Side-chain variation in an antibody Fv modelled against a DUF1878 family protein

The starting design is an antibody Fv that sits across helices and adjoining loops of its target, a DUF1878 family protein from Bacillaceae. Every structure and binding outcome described here comes from computation, not experiment.

Target sequence: MTNYDIGEKIKMLEYHQKLLLKMVKETNLKFDFLIVEKSLSQKETGDILALCEKLSIDMKKQKAEGFVHFHPLFHEFQAGLQPKLEAREVIEACVEQGLFLPLMLEMKKYC

Starting design: VH: EVTLKESGPALVKPTQTLTLTCTFSGFSFSILGEPVGWIRQPPGKALEWLANIQLNDKKYYNPSLKNRLTISKDTSKNQVVLTMTNMDPVDTATYYCARGLTSSKVVWGQGTMVTVSS VL: DIQMTQSPSSLSASVGDRVTITCLASEDISLALAWYQQKPGKAPKLLIYAADILASGVPSRFSGSGSGTDYTLTISSLQPEDFATYYCQQQYDNTYTFGGGTKVEIK

HC and LC denote the binder's heavy and light chains, each numbered sequentially. In CDR-H3, HC Thr102 hydrogen-bonds to the backbone of target Gly98, and HC Ser104 to target Glu96. The light chain's loops cover target Leu101, Pro102 and Leu105 and reach the charged Lys63 and Glu106 nearby.

1. HC L32I moves the branch point of a CDR-H1 leucine that rests on target Leu49. Predicted affinity is essentially unchanged, and the starting design remains the parent. Isoleucine touches target Phe31, Leu49 and Leu99, but the wider contact brings no evident benefit.

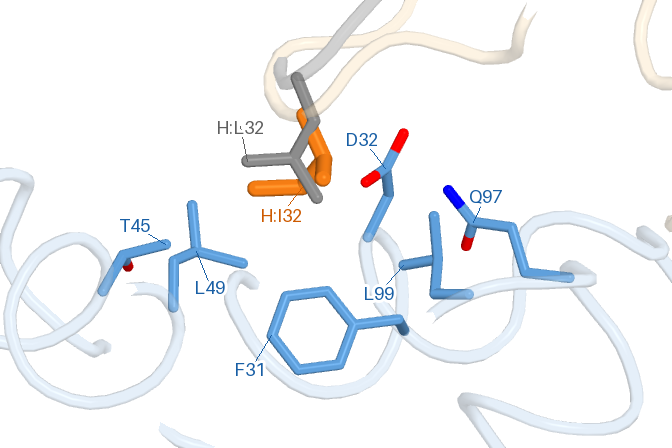
HC L32I near target Phe31, Leu49 and Leu99, with the old side chain gray, the new one orange and target residues blue. In every panel, a dashed line is a polar contact in that particular model; some don't hold up in repeat predictions, and the text doesn't count them.

2. LC A32K puts a long, charged side chain where a CDR-L1 alanine meets target Leu101. Predicted binding is far weaker. The variant cannot be placed reliably; lysine is probably too large for this close, hydrophobic contact.

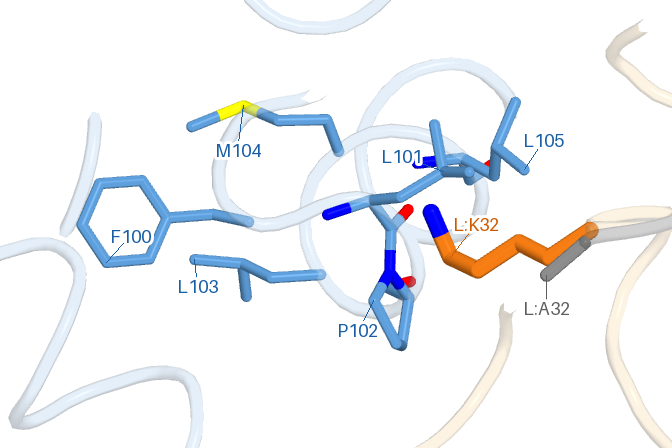
LC A32K laid onto the parent's pose, near target Leu101, Pro102 and Leu105.

3. HC L32F substitutes an aromatic ring for the leucine on target Leu49. The predicted effect is neutral, so leucine stays. Phenylalanine lies against target Phe31, Asp32, Thr45 and Leu49, and the site appears to accept several hydrophobic shapes equally.

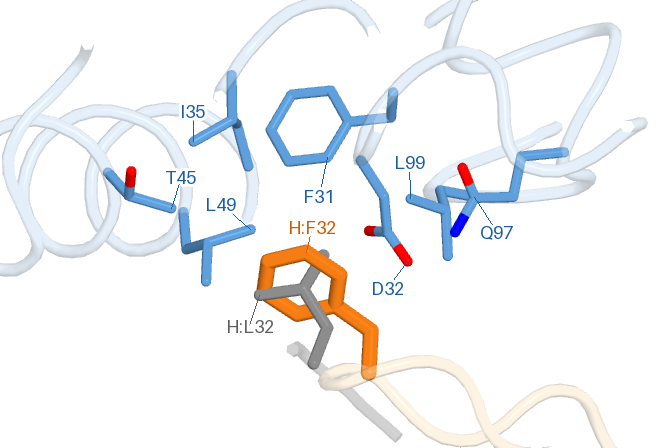
HC L32F beside target Phe31, Asp32, Thr45 and Leu49.

4. HC S104Y replaces the serine that hydrogen-bonds to both the backbone and side chain of target Glu96. Predicted affinity decreases. Tyrosine still touches that glutamate but loses the bonds, as does LC Tyr49. New bonds from HC Ser103 and LC Tyr49 to the target backbone apparently fail to replace the network that the small serine allows.

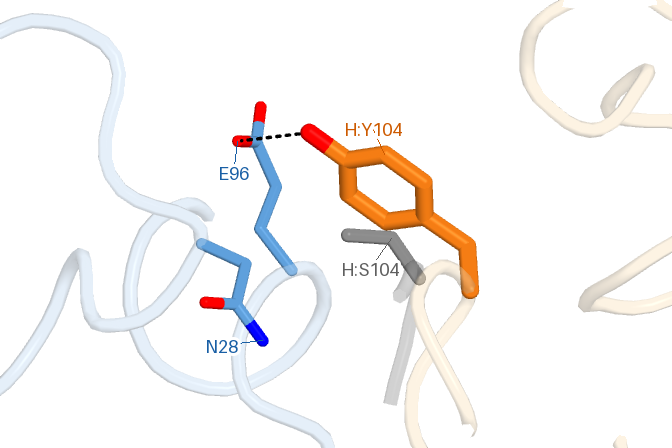
HC S104Y with target Asn28 and Glu96.

5. LC L31E introduces an acid in place of the CDR-L1 leucine that contacts target Leu105. Predicted binding is stronger, and this design becomes the parent. Glutamate forms a salt bridge with target Lys109, which plausibly outweighs repulsion from target Glu106. LC Tyr92 also gains contact with target Lys60.

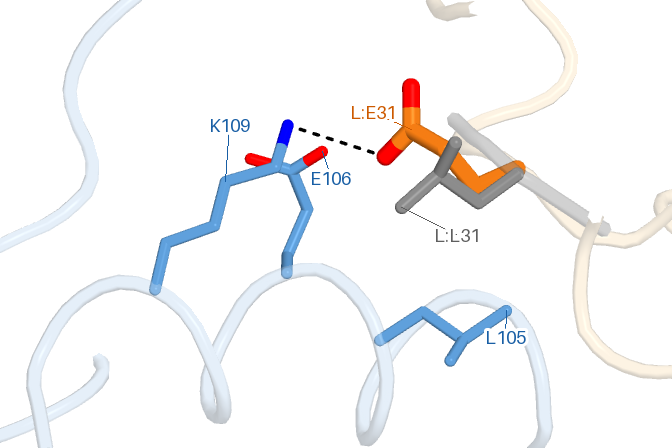
LC L31E with target Leu105, Glu106 and Lys109.

6. HC E34I removes the charge from a CDR-H1 residue lying against target Leu29. Predicted affinity holds steady, and the parent is retained. Isoleucine preserves that contact, suggesting the charge is dispensable. Elsewhere, HC Ser30 gains a hydrogen bond to target Asp32, while LC Gln91 leaves target Leu101.

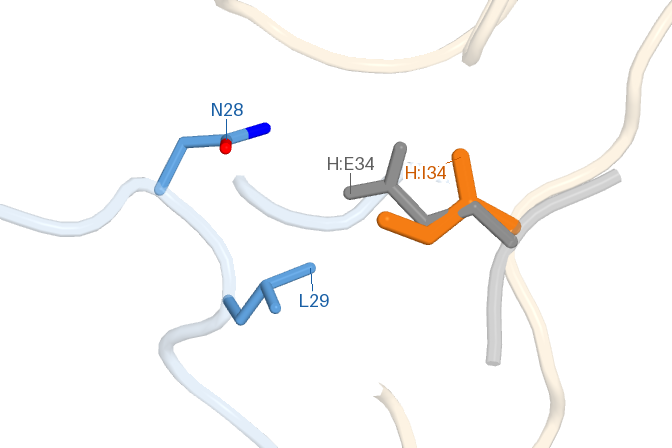
HC E34I beside target Asn28 and Leu29.

7. LC S30E alters a CDR-L1 serine that hydrogen-bonds to target Lys63 and Glu106. The predicted effect is strongly negative. Glutamate pairs with target Lys63 and Lys109 but sits near Glu106, and LC Asp28 loses its own salt bridge to target Lys63. A neutral hydroxyl probably suits this spot because it can partner either charge.

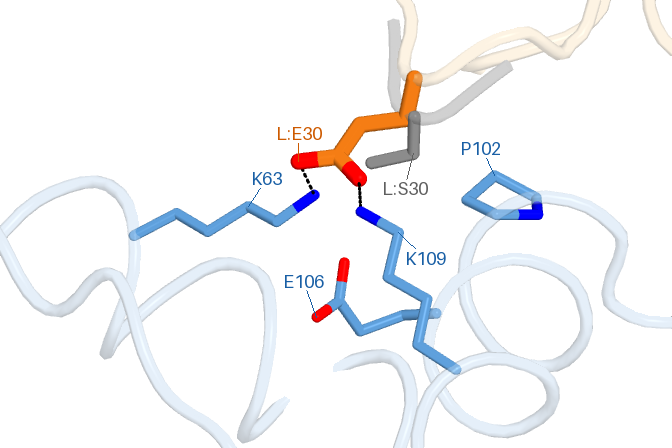
LC S30E among target Lys63, Glu106 and Lys109.

8. LC E31W exchanges the glutamate, paired with target Lys109 and close to Glu106, for tryptophan. Predicted affinity increases, and the mutation is carried forward. The indole lies on target Leu105 and Lys109, probably restoring hydrophobic contact while relieving repulsion. Gains elsewhere include a salt bridge from HC Lys58 to target Glu53.

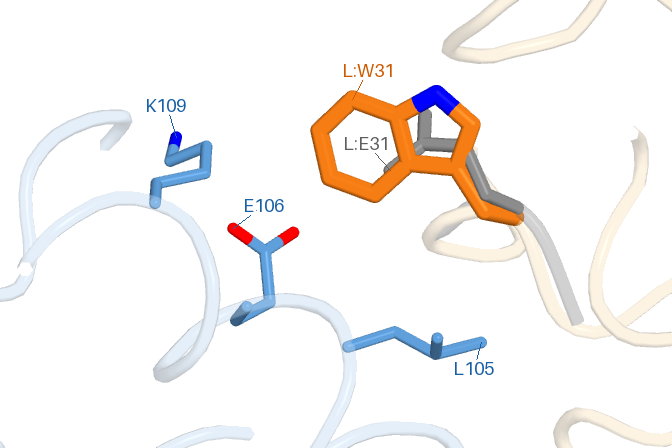
LC E31W with target Leu105, Glu106 and Lys109.

9. HC E34F replaces a glutamate that, in this parent, hydrogen-bonds to target Asn28 and touches Leu29. Predicted binding is much weaker. Phenylalanine makes no consistent contact with the target. Since isoleucine is tolerated in the previous parent, the ring's shape is a likelier cause than the lost charge.

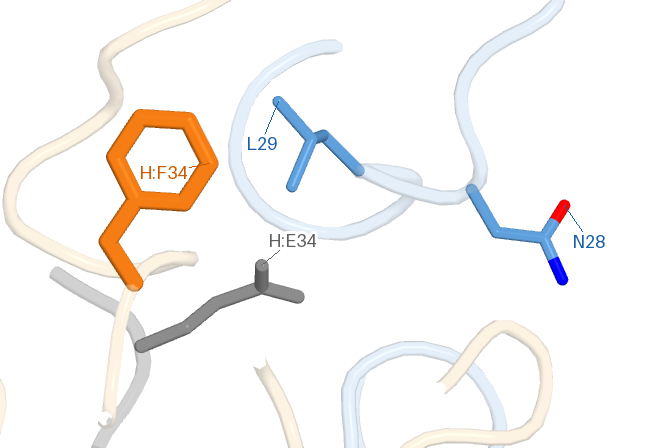
HC E34F with target Asn28 and Leu29.

10. LC A32W puts tryptophan in place of the alanine facing target Leu101. Predicted affinity decreases sharply. As with lysine, no dependable binding mode emerges. The similar result from two chemically different, large residues suggests a lack of room.

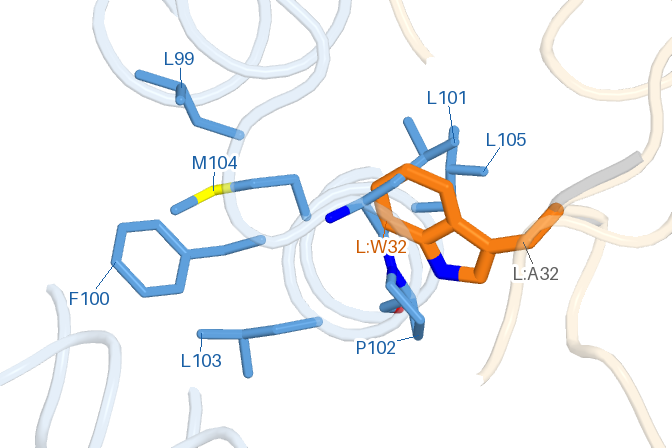
LC A32W laid onto the parent's pose, near target Leu101, Pro102 and Leu105.

11. LC Y92W enlarges a CDR-L3 tyrosine that contacts target Lys60, Lys63 and Pro102 and bonds to Lys60 through its own backbone. The predicted effect is negative. Tryptophan keeps the bond and rests on target Met59, Lys63 and Pro102, while HC Glu34 loses its bond to target Asn28. The larger ring may shift how the Fv sits.

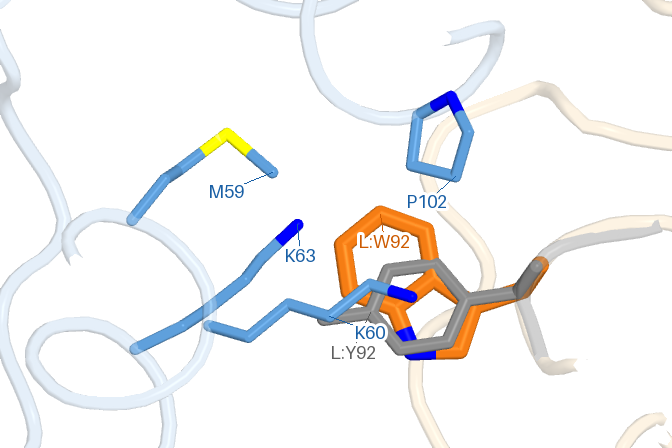
LC Y92W with target Met59, Lys60, Lys63 and Pro102.

12. LC Y92V trades the same tyrosine, spanning target Lys60, Lys63 and Pro102, for a short branched residue. Predicted binding is comparable, and tyrosine stays. Valine touches only target Pro102, but LC Ala32 now meets that proline too, and LC Asp93 forms a salt bridge with target Lys60. These gains may compensate.

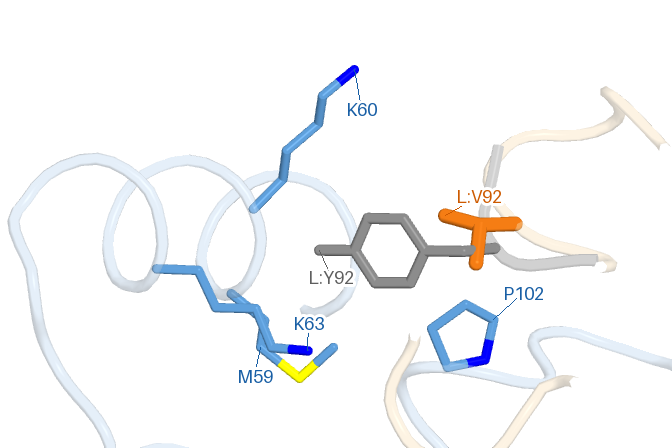
LC Y92V with target Lys60, Lys63 and Pro102.

13. LC Y92L presents leucine where tyrosine meets those target lysines and proline. Predicted affinity decreases greatly. The modelled placement is uncertain, so contacts cannot explain why leucine fares so differently from valine.

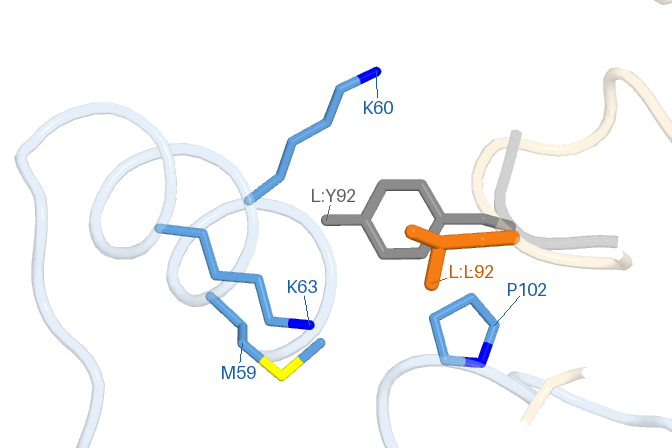
LC Y92L with target Lys60, Lys63 and Pro102.

14. HC I31L changes a CDR-H1 isoleucine whose backbone hydrogen-bonds to target Asp32. The predicted effect is negligible, and the parent stands. Leucine only grazes that aspartate, and the links from HC Glu34 to target Asn28 and HC Lys58 to target Glu53 disappear, suggesting that these polar contacts contribute little.

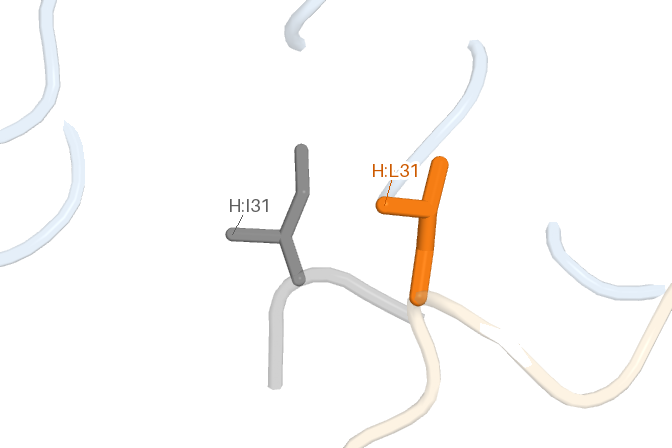
HC I31L with the parent laid onto the new pose and no target residue near enough to draw.

15. LC Y49R mutates a framework tyrosine that hydrogen-bonds to target Glu96. The predicted effect is positive, making this design the parent. Arginine bonds instead to the backbone of target Val95, and HC Lys58 loses its salt bridge to target Glu53. Positive charge near target Glu96 may help, although no salt bridge appears there.

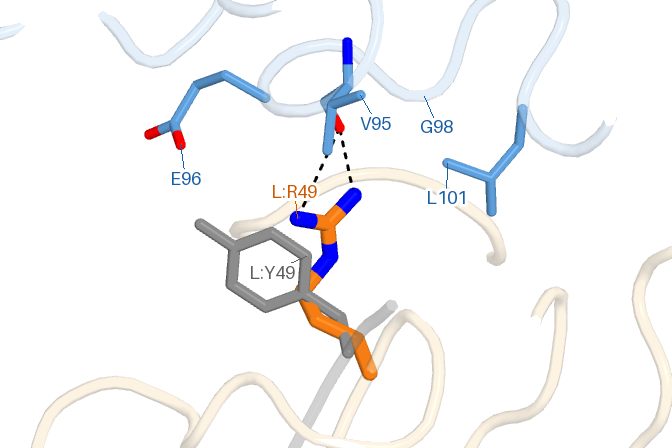
LC Y49R with target Val95, Glu96, Gly98 and Leu101.

16. LC Y92W, now in the parent carrying LC Arg49, replaces the tyrosine on target Lys60, Lys63 and Pro102. Predicted binding is again weaker. Tryptophan retains these contacts and adds target Met59, but LC Asp28 loses packing against target Lys63, and LC Ser30 against target Pro102. The extra bulk may displace CDR-L1.

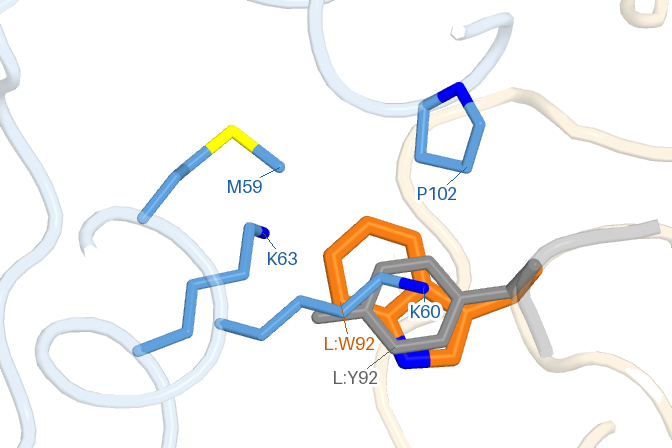
LC Y92W among target Met59, Lys60, Lys63 and Pro102.

17. LC D28Y replaces a CDR-L1 aspartate that forms a salt bridge with target Lys63 close to Glu106. Predicted affinity decreases steeply. Tyrosine touches both residues and hydrogen-bonds to the glutamate, but the salt bridge is gone, and LC Ser30 and Trp31 lose some packing. These losses seem to outweigh new heavy-chain contacts.

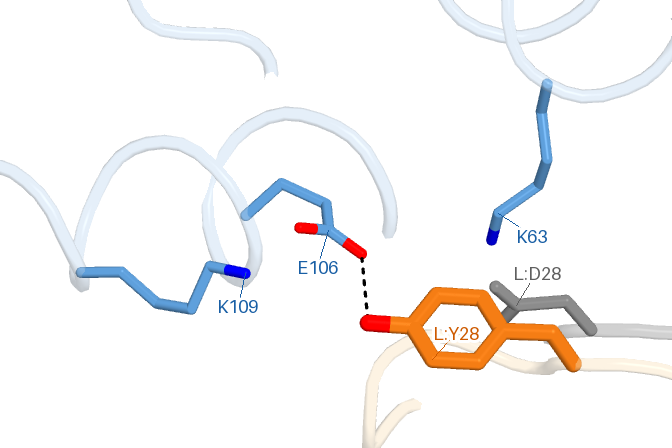
LC D28Y with target Lys63, Glu106 and Lys109.

18. LC Y92A removes the ring that lies across target Lys60, Lys63 and Pro102. Predicted binding is about the same, and the parent is kept. Alanine scarcely reaches target Pro102, while LC Ala32 gains contact with that proline and HC Thr102 with target Leu101. Other residues can apparently make up for the ring.

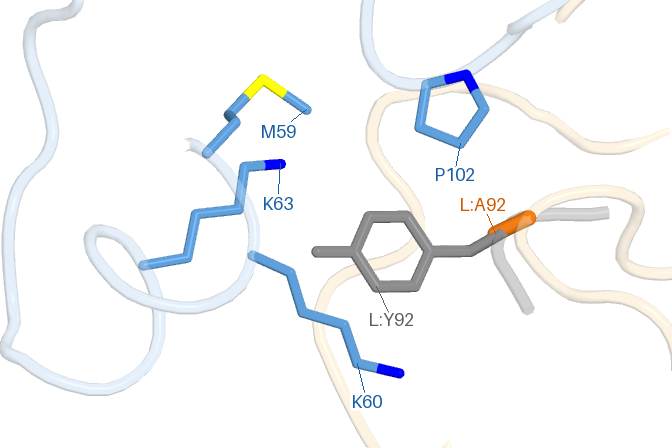
LC Y92A with target Lys60, Lys63 and Pro102.

The highest-ranked variant is design 15, LC L31W + LC Y49R relative to the start. Its predicted binding is far stronger than the starting design's, and its interface is modelled with confidence.

Final design: VH: EVTLKESGPALVKPTQTLTLTCTFSGFSFSILGEPVGWIRQPPGKALEWLANIQLNDKKYYNPSLKNRLTISKDTSKNQVVLTMTNMDPVDTATYYCARGLTSSKVVWGQGTMVTVSS VL: DIQMTQSPSSLSASVGDRVTITCLASEDISWALAWYQQKPGKAPKLLIRAADILASGVPSRFSGSGSGTDYTLTISSLQPEDFATYYCQQQYDNTYTFGGGTKVEIK

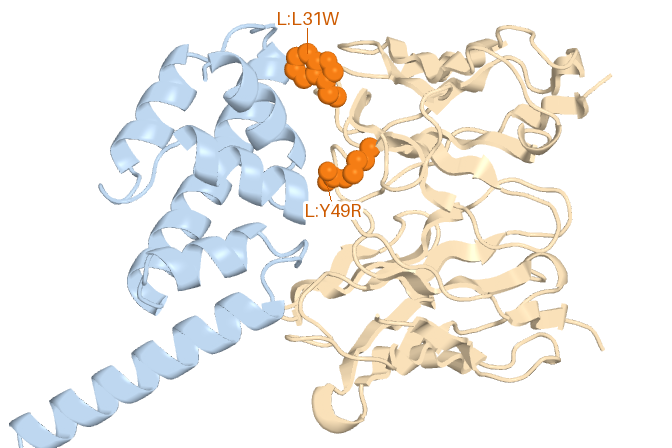
The final complex, with the target pale blue, the binder pale orange and the side chains of LC Trp31 and Arg49 as orange spheres.

Against this target, the predictions favor a broad aromatic side chain at LC 31, covering target Leu105, Glu106 and Lys109, and arginine at LC 49, reaching the backbone of target Val95. They also favor keeping the short polar residues: serine at HC 104 for target Glu96, serine at LC 30 between target Lys63 and Glu106, and aspartate at LC 28 for target Lys63. LC 32 is best left small against target Leu101.

HC 31 and 32 tolerate the hydrophobic exchanges tried, and HC 34 accepts glutamate or isoleucine. LC 92 accepts tyrosine, valine or alanine, yet predicted affinity decreases with tryptophan and especially leucine, so size alone is a poor guide there. The predictions also argue against large residues at LC 32, glutamate at LC 30, and aromatic rings at HC 34, HC 104 and LC 28, even where new contacts appear.